Researcher: I have two sequences in front of me.
The target, a DUF600 domain-containing protein from Bacteroidota: MSHFDNEFQKYLAELVETGFEFVNNNSEEVDAVYIIGLIESGYFYKVFYEINGYLVKSHKVNEVSDMQYDISHEKAFGMLSKGNQVLKSIEELFENEGREVPVMLKLSYHPKTDKFNSDFCYDKTFTGHKTKTAQDVYEEWFVELKG
The starting minibinder, 88 residues: MSDEDEKEADDIIILLKDLKKDDPDNADNVKQFLIYIIEKFPENGNDEKAIYYIIKALEGFNPPFQPFIDEIRRVAKRMIRRRRRRRR

Structure prediction before any mutation:
Amino acid sequence: MSHFDNEFQKYLAELVETGFEFVNNNSEEVDAVYIIGLIESGYFYKVFYEINGYLVKSHKVNEVSDMQYDISHEKAFGMLSKGNQVLKSIEELFENEGREVPVMLKLSYHPKTDKFNSDFCYDKTFTGHKTKTAQDVYEEWFVELKG
Amino acid sequence: MSDEDEKEADDIIILLKDLKKDDPDNADNVKQFLIYIIEKFPENGNDEKAIYYIIKALEGFNPPFQPFIDEIRRVAKRMIRRRRRRRR
Repeated sequence: MSHFDNEFQKYLAELVETGFEFVNNNSEEVDAVYIIGLIESGYFYKVFYEINGYLVKSHKVNEVSDMQYDISHEKAFGMLSKGNQVLKSIEELFENEGREVPVMLKLSYHPKTDKFNSDFCYDKTFTGHKTKTAQDVYEEWFVELKG
Repeated sequence: MSDEDEKEADDIIILLKDLKKDDPDNADNVKQFLIYIIEKFPENGNDEKAIYYIIKALEGFNPPFQPFIDEIRRVAKRMIRRRRRRRR
């Protein structure tokens, strides 16, 4: 693999690692970690979890868990801040290589099988829309994942 | 407003007070974090209190973050309006 490919895969792993650490890397009950990253008029990092068969947002992980994860404001801010920093590094990597920066990254990781999937989009999702925001894009994906 | 609500607002302000307010990276992180706080509040009862806490936290970032403060207010109002439609 090229230097670019190695660096990009490293950053994708960091995005997953950041989200999985929020639930203590608990492969016993965490079925999936879903990550959305938006690089569109700023950075937006969000994580969903499938825990004991239920898909939940990060602030609700204790509603479906056998554990009591730390969902404090400090822990949540730390996760979002670290995720956004990695998204910034991805943008810089693509720009430095003269490549078109993806607007959206959708990642999934299944700890029990160590399966990783990624999907990238280059088309604007909310820029120029009067009322649509990055939060709306994230919520649309959550609804889609729930089926 | 209950004592627990005031403590939560104070905790958010303390968390944010040491951040460099003119750093664009902190502006994005703060904006997203405040949206997360709005999302976290219970759908049943505290939408207006959530807005109040967000506004109080944002006052600590004036003036360097004023454009982001206006954006956060707009997002907050949209999310609360959407929650009210879902409750009906």
Which part of the target does the binder cover?

Modeller: A mixed surface. Target helices supply His59, His73, Phe77, Leu80, Asn84 and Lys88, target strands supply Phe44, Tyr45 and Lys46, and Lys57, Thr131, Asp136 and Glu139 add polar and charged spots. Binder helices 1, 2 and 4 face it, with helix 2 in the middle. Structures and outcomes alike are computed, not measured in an experiment. Each mutant is judged against the parent sequence, meaning the best design so far, and becomes the new parent only if it is predicted to be better.

Researcher: Does the mutant with L15F, D28L and Y36P compromise binding relative to the parent sequence?

Modeller: Yes, it is predicted to compromise it, so the parent stays. In the parent, Leu15 on helix 1 packs on target His73, Glu74 and Phe77. On helix 2, Asp28 sits near target Gly42, Tyr43 and Asn84, and Tyr36 packs on target His59, Ala76 and Leu80. The mutant gives no reliable pose, so its new contacts are unknown. Proline tends to break helices, so Y36P is a plausible culprit, but the three replacements can't be separated.

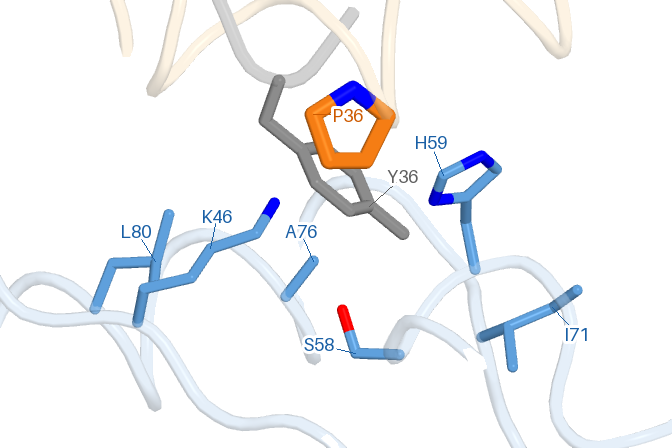
Close-up of Y36P, old side chain gray, new one orange and target residues blue, including His59, Ala76 and Leu80. Here and below, any dashes link polar atoms that lie close in one sampled model; the text follows the consensus of the predictions, so the two can differ.

Researcher: Hypothetically, would L15V plus N29Q make this binder worse at binding the target, or better?

Modeller: Much worse, by prediction; neither is kept. Asn29 on helix 2 packs on target Phe77 and Ser81 and hydrogen-bonds to target Asn84, while Leu15 holds its place against His73, Glu74 and Phe77. Valine is smaller than leucine and glutamine longer than asparagine, so either change of size may disturb the fit. The modelled complex is too uncertain to say which matters.

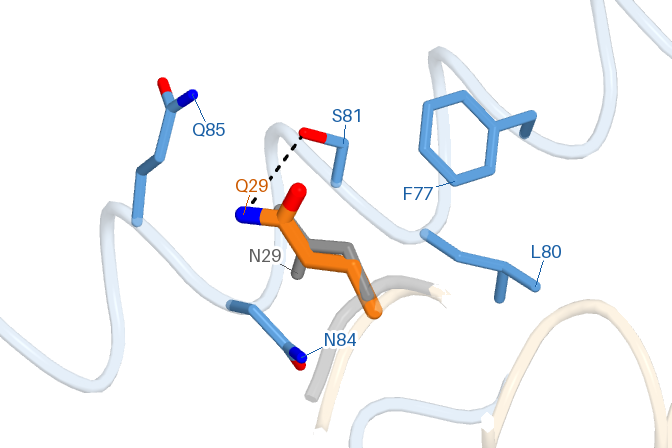
Close-up of N29Q, with target Phe77, Leu80, Ser81 and Asn84 among the residues drawn.

Researcher: If the binder carried E8Y and I35V, would its binding to the target get stronger?

Modeller: No, it is expected to weaken a great deal, and the parent stands. Glu8 on helix 1 hydrogen-bonds to target His73 and packs on it; Ile35 on helix 2 packs on target Gln135. Tyrosine removes the acid beside His73, which may hurt, while valine only trims a side chain. With no dependable pose, that remains a guess.

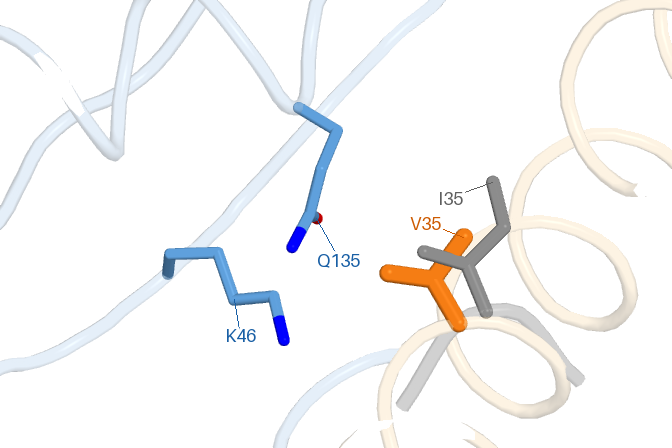
Close-up of I35V, with target Lys46 and Gln135 drawn.

Researcher: Where does the mutant with N29T, Q32N and R78K land relative to the parent sequence?

Modeller: About on par, by prediction, so it isn't carried forward. Thr29 keeps the hydrogen bond to target Asn84 and the packing on Phe77 and Ser81, and adds Leu80. Asn32 still bonds to the backbone of target Tyr45 and packs on Phe44 and Leu80, but gives up Gln32's bond to Asn84 and packing on Tyr45. On helix 4, Lys78 keeps Arg78's salt bridge with target Asp136 and bonds to the backbone of Thr131. The polar roles mostly survive, which probably explains the level result.

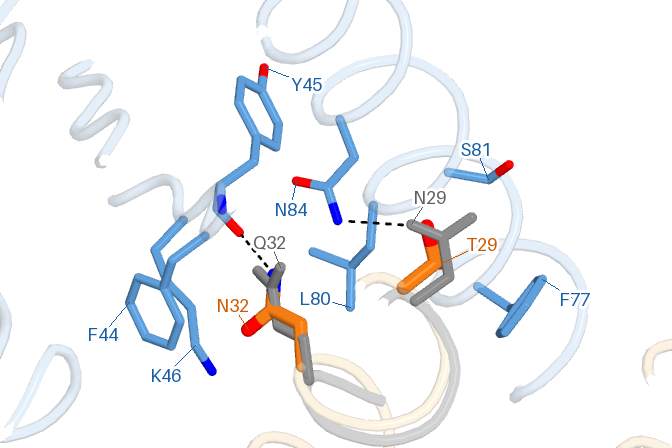
Close-up of Q32N and N29T, with target Phe44, Tyr45, Leu80 and Asn84 among the residues drawn.

Researcher: Should I expect Q32N with I35L to boost binding?

Modeller: Yes, a boost is predicted, and both replacements enter the parent sequence. Asn32 again bonds to the backbone of target Tyr45, and its own backbone now bonds to target Lys46. It loses Gln32's contacts with Asn84 and Leu80. Leu35 still packs on target Gln135 and also reaches Phe44, where Ile35 didn't. That extra greasy contact with an aromatic ring may help, though the pair is only seen together.

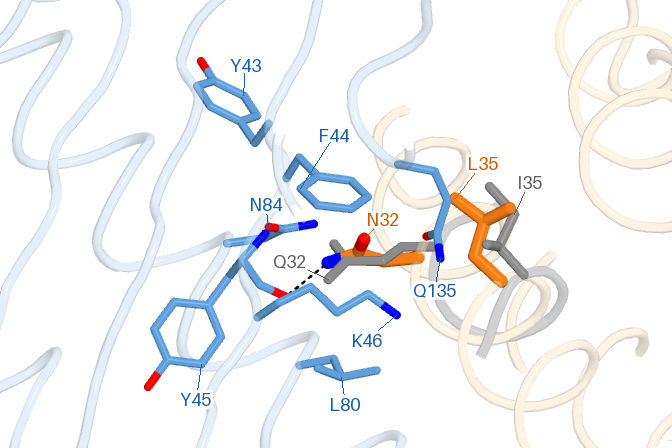
Close-up of Q32N and I35L, with target Phe44, Tyr45, Lys46 and Gln135 among the residues drawn.

Researcher: Hey, D28E and F41I together: good idea or bad idea for binding?

Modeller: Bad idea; predicted affinity drops sharply, and the parent is unchanged. Asp28 packs on target Gly42 and hydrogen-bonds to the backbone of Tyr43. Glutamate keeps the charge but is longer, so it may not fit there. Phe41, also on helix 2, has no steady target contact. The mutant's pose can't be trusted, so the blame stays open.

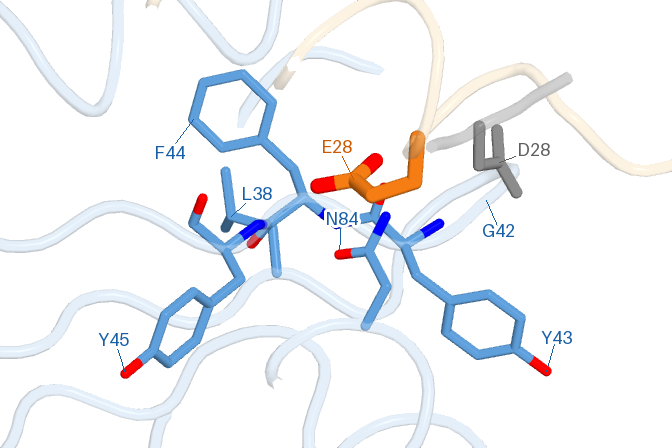
Close-up of D28E, the variant laid onto the earlier design's pose, with target Gly42, Tyr43 and Asn84 among the residues drawn.

Researcher: Does combining D28N and Y36W compromise binding relative to the parent sequence?

Modeller: No, it is a predicted improvement, and both are carried forward. Asn28 keeps the bond to the backbone of target Tyr43 and now packs on that residue, though it leaves Gly42. Trp36 keeps Tyr36's packing on target His59, Ala76 and Leu80 and adds a hydrogen bond to Ser58. Nearby, binder Lys40 gains a bond to target His73. A large aromatic side chain seems to suit position 36, but D28N may share the credit.

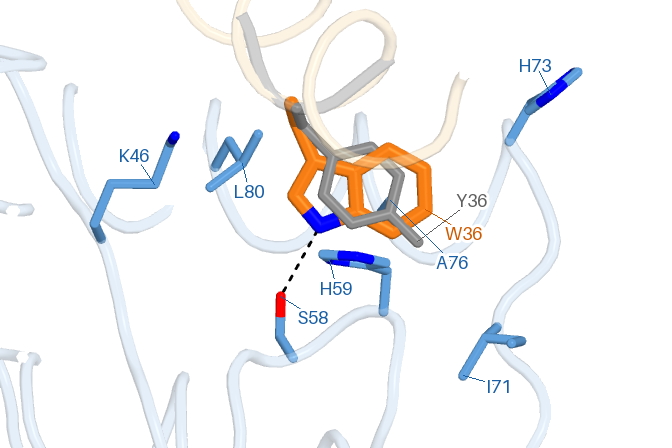
Close-up of Y36W, with target Ser58, His59, Ala76 and Leu80 among the residues drawn.

Researcher: Hypothetically, would E8K, I37F and E71K make the binder worse at binding the target, or better?

Modeller: Far worse, the predictions say, so none is kept. Glu8 bonds to target His73, Ile37 on helix 2 packs on that same histidine, and Glu71 on helix 4 only comes near target Thr133. Two replacements swap an acid for a base, and losing the acid at His73 may be costly. The model offers no firm pose to test that.

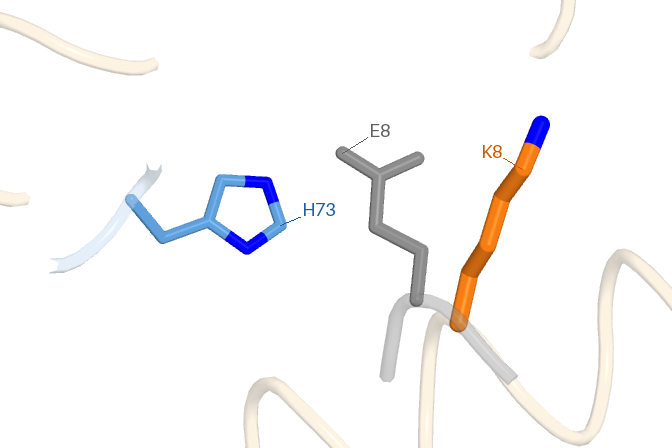
Close-up of E8K, the variant laid onto the earlier design's pose, with target His73 drawn.

Researcher: If the binder carried E8K, E39D and R78Q, would its binding to the target get stronger?

Modeller: No, it is predicted to weaken, and the parent remains. This time the pose is readable. Lys8 hardly meets target His73. Asp39 on helix 2 keeps the salt bridge with target Lys57 and a bond to Tyr138, but loses Glu39's salt bridge with Lys46 and its bond to Gln135. Gln78 loses Arg78's bond to Thr133 and salt bridge with Asp136. Fewer charge pairs probably explain the drop, without singling out one replacement.

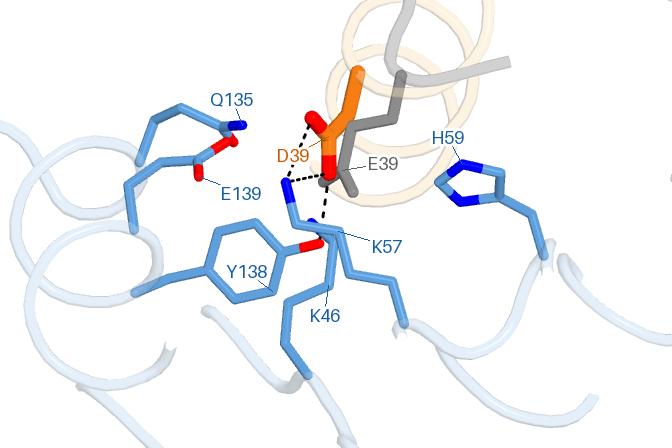
Close-up of E39D, with target Lys46, Lys57, Gln135 and Tyr138 among the residues drawn.

Researcher: Where does E71D plus R78M land relative to the parent sequence?

Modeller: Below it, by prediction, so it is dropped. Met78 has no steady target contact, so the bond to Thr133 and the salt bridge with Asp136 both go. Binder Arg86 picks up a salt bridge with Asp136, while Arg82 loses its own with target Glu139. Asp71 touches nothing steadily, and Glu71 did little more. Methionine carries no charge to offer Asp136, a likely part of the loss.

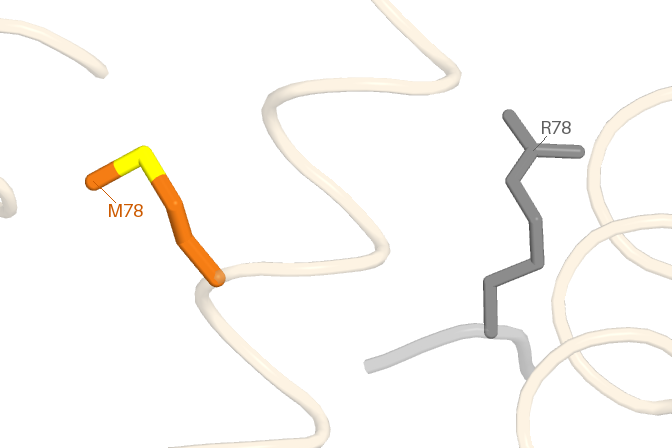
Close-up of R78M, the old binder laid onto the new pose, with no target residue near enough to be drawn.

Researcher: Should I expect K7R with L15F to boost binding?

Modeller: No, expect a steep predicted decline; the parent holds. Phe15 actually keeps target His73 and Glu74 and adds Phe77. But the binder shifts, Glu8 loses its contacts with His73, and Asp25 on helix 2 no longer packs on target Lys88. Position 7 has no steady contact before or after. The bulkier ring may push helix 1 out of place, though K7R is not ruled out.

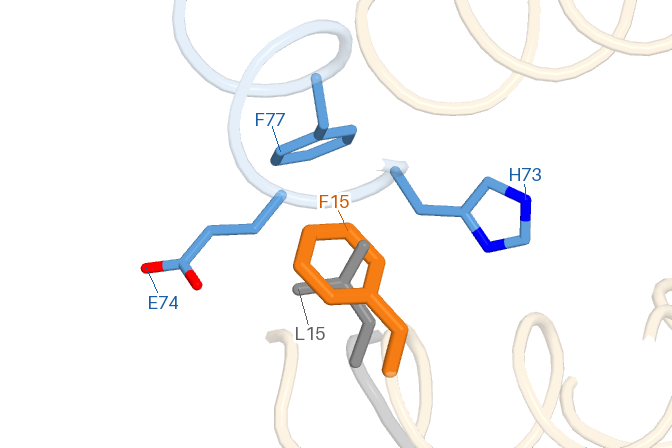
Close-up of L15F alongside K7R, with target His73, Glu74 and Phe77 drawn.

Researcher: Hey, I12L, R78A and R82M: good idea or bad idea for binding?

Modeller: Bad idea; binding is predicted to fall heavily, and nothing is kept. Leu12 on helix 1 barely meets target His73, which Ile12 packs on. Ala78 makes no steady contact, and Met82 only hovers near target Asp136 and Glu139, where Arg82 forms salt bridges with both. Removing two positive charges beside two acids is a reasonable explanation.

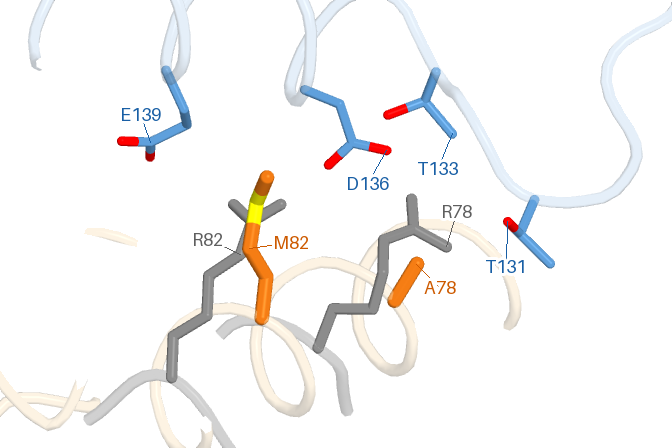
Close-up of R78A and R82M, with target Thr131, Thr133, Asp136 and Glu139 drawn.

Researcher: Does P42V with R78K compromise binding relative to the parent sequence?

Modeller: No, it is predicted to improve it, and both join the parent sequence. Lys78 keeps the salt bridge with target Asp136 and trades the bond to Thr133 for one to the backbone of Thr131. Position 42, on helix 2, touches nothing steadily either way. Close by, Glu43 gains a salt bridge with target Lys57, while Glu39 loses the one with Lys46. The preserved charge at 78 fits the result, but doesn't by itself explain a gain.

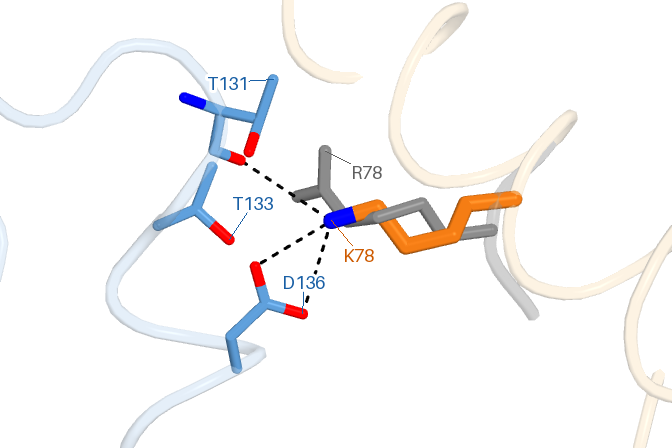
Close-up of R78K, with target Thr131, Thr133 and Asp136 drawn.

Researcher: Hypothetically, would E8Q and E43R make the binder worse at binding the target, or better?

Modeller: Much worse, as modelled, so the parent stays. Glu43 forms a salt bridge with target Lys57, hydrogen-bonds to His59, and bonds to Lys60 through its backbone. Arginine would bring a positive charge towards those lysines, so repulsion is likely. Gln8 also gives up the acid facing target His73. No convincing pose emerges, so the shares are unknown.

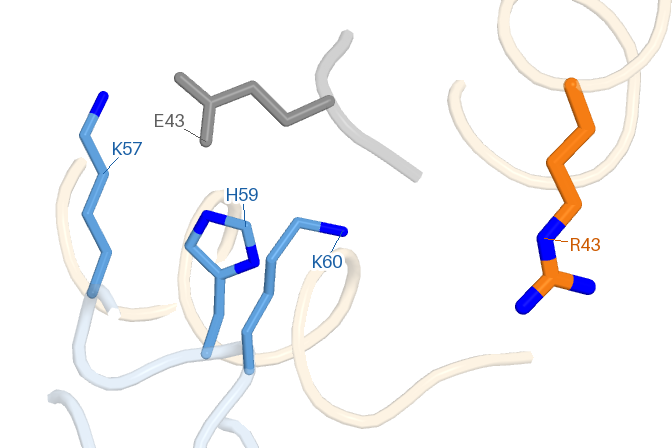
Close-up of E43R, the variant laid onto the earlier design's pose, with target Lys57, His59 and Lys60 drawn.

Researcher: If the binder carried D11E, E43D and P64A, would its binding to the target get stronger?

Modeller: Yes, it is predicted to get stronger, and all three are carried forward. Asp43 keeps the salt bridge with target Lys57 and the bond to His59, but loses the backbone bond to Lys60. The shorter acid no longer crowds target Glu139, which may ease a repulsion. Positions 11, on helix 1, and 64, on helix 4, make no steady contact before or after, so the contacts leave their part unexplained.

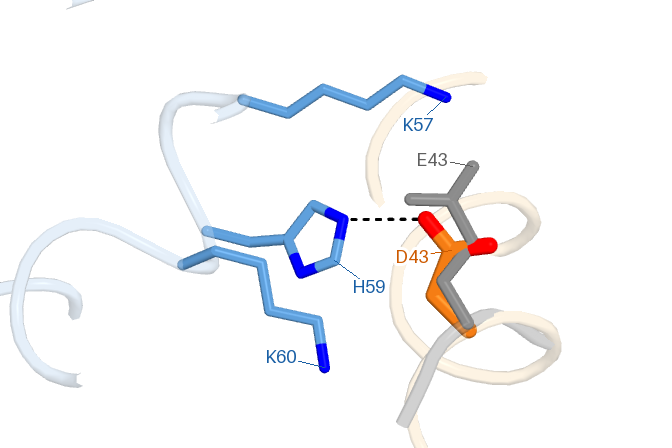
Close-up of E43D, with target Lys57, His59 and Lys60 drawn.

Researcher: Where does the mutant with R74I and R87E land relative to the parent sequence?

Modeller: Roughly on par, by prediction, so it isn't adopted. Both positions lie on helix 4 and have no steady target contact, whichever side chain they carry. The one change is that Lys78 now packs on target Thr131. With the interface nearly untouched, a level result is unsurprising.

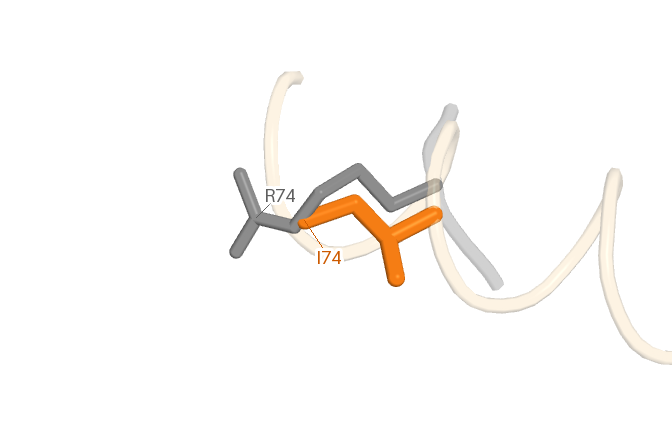
Close-up of R74I, with no target residue near enough to be drawn.

Researcher: Should I expect L15F with P24A to boost binding?

Modeller: No, expect little predicted change; the parent is kept. Phe15 again adds target Phe77 to His73 and Glu74, and binder Asp23 also packs on Phe77. Against that, Glu8 loses its contacts with His73, and Asp25 loses its salt bridge with Lys88. Position 24, on helix 2, touches nothing steadily. Gains and losses may simply cancel.

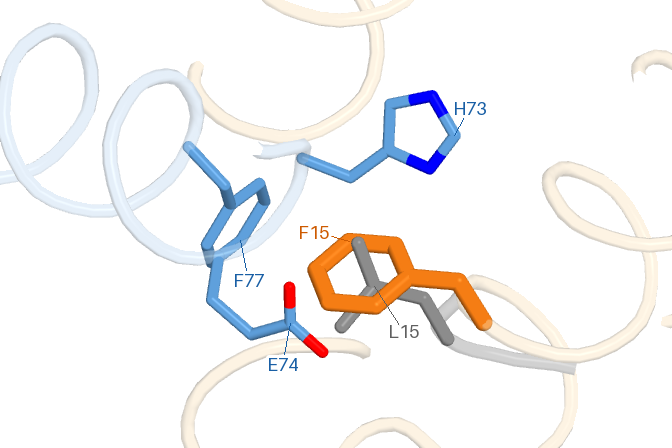
Close-up of L15F alongside P24A, with target His73, Glu74 and Phe77 drawn.

Researcher: So which design finishes on top?

Modeller: The mutant that brings in D11E, E43D and P64A, on top of Q32N, I35L, D28N, Y36W, P42V and R78K. It is predicted to bind far better than the starting design.
The best design: MSDEDEKEADEIIILLKDLKKDDPDNANNVKNFLLWIIEKFVDNGNDEKAIYYIIKALEGFNPAFQPFIDEIRRVAKKMIRRRRRRRR

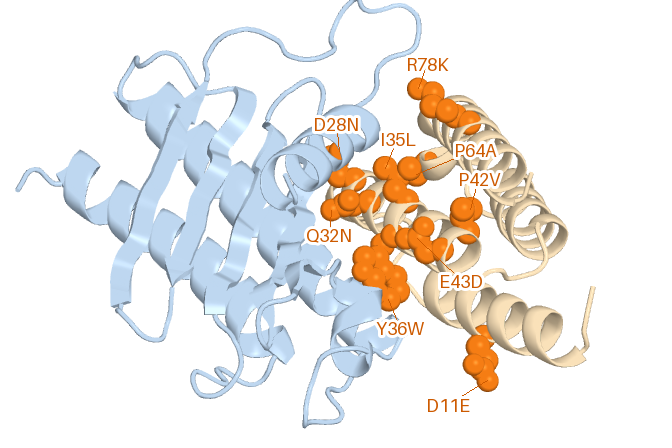
The whole final complex, target pale blue and binder pale orange, with side chains that differ from the start as orange spheres.

Researcher: What does this target want from a binder?

Modeller: The predictions favor a greasy and aromatic centre on helix 2: Phe33 against target His73, Phe77 and Leu80, Leu35 against Phe44, and Trp36 against His59, Ala76 and Leu80. Around it, small polar side chains work at 28, 29 and 32, near target Tyr43, Asn84 and Tyr45. Asparagine at 28 and 32 belongs to improved mutants, while threonine at 29 appears in a level one.

Charge should oppose charge. Acids at 39 and 43 suit target Lys57, and the one arginine tried at 43 goes with a large drop. Near target Asp136, position 78 wants a base: lysine appears in a level mutant and a better one, while glutamine, methionine and alanine all appear in weaker ones. Arg82 looks worth keeping for Asp136 and Glu139.

On helix 1, keep Glu8, Ile12 and Leu15 around target His73. Every replacement tried at 8 sits in a weaker mutant, always with company. Phenylalanine at 15 ranges from level to far worse, and never gains. Avoid proline within helix 2's contact face, and treat all this as guidance, since most replacements are tested in combination.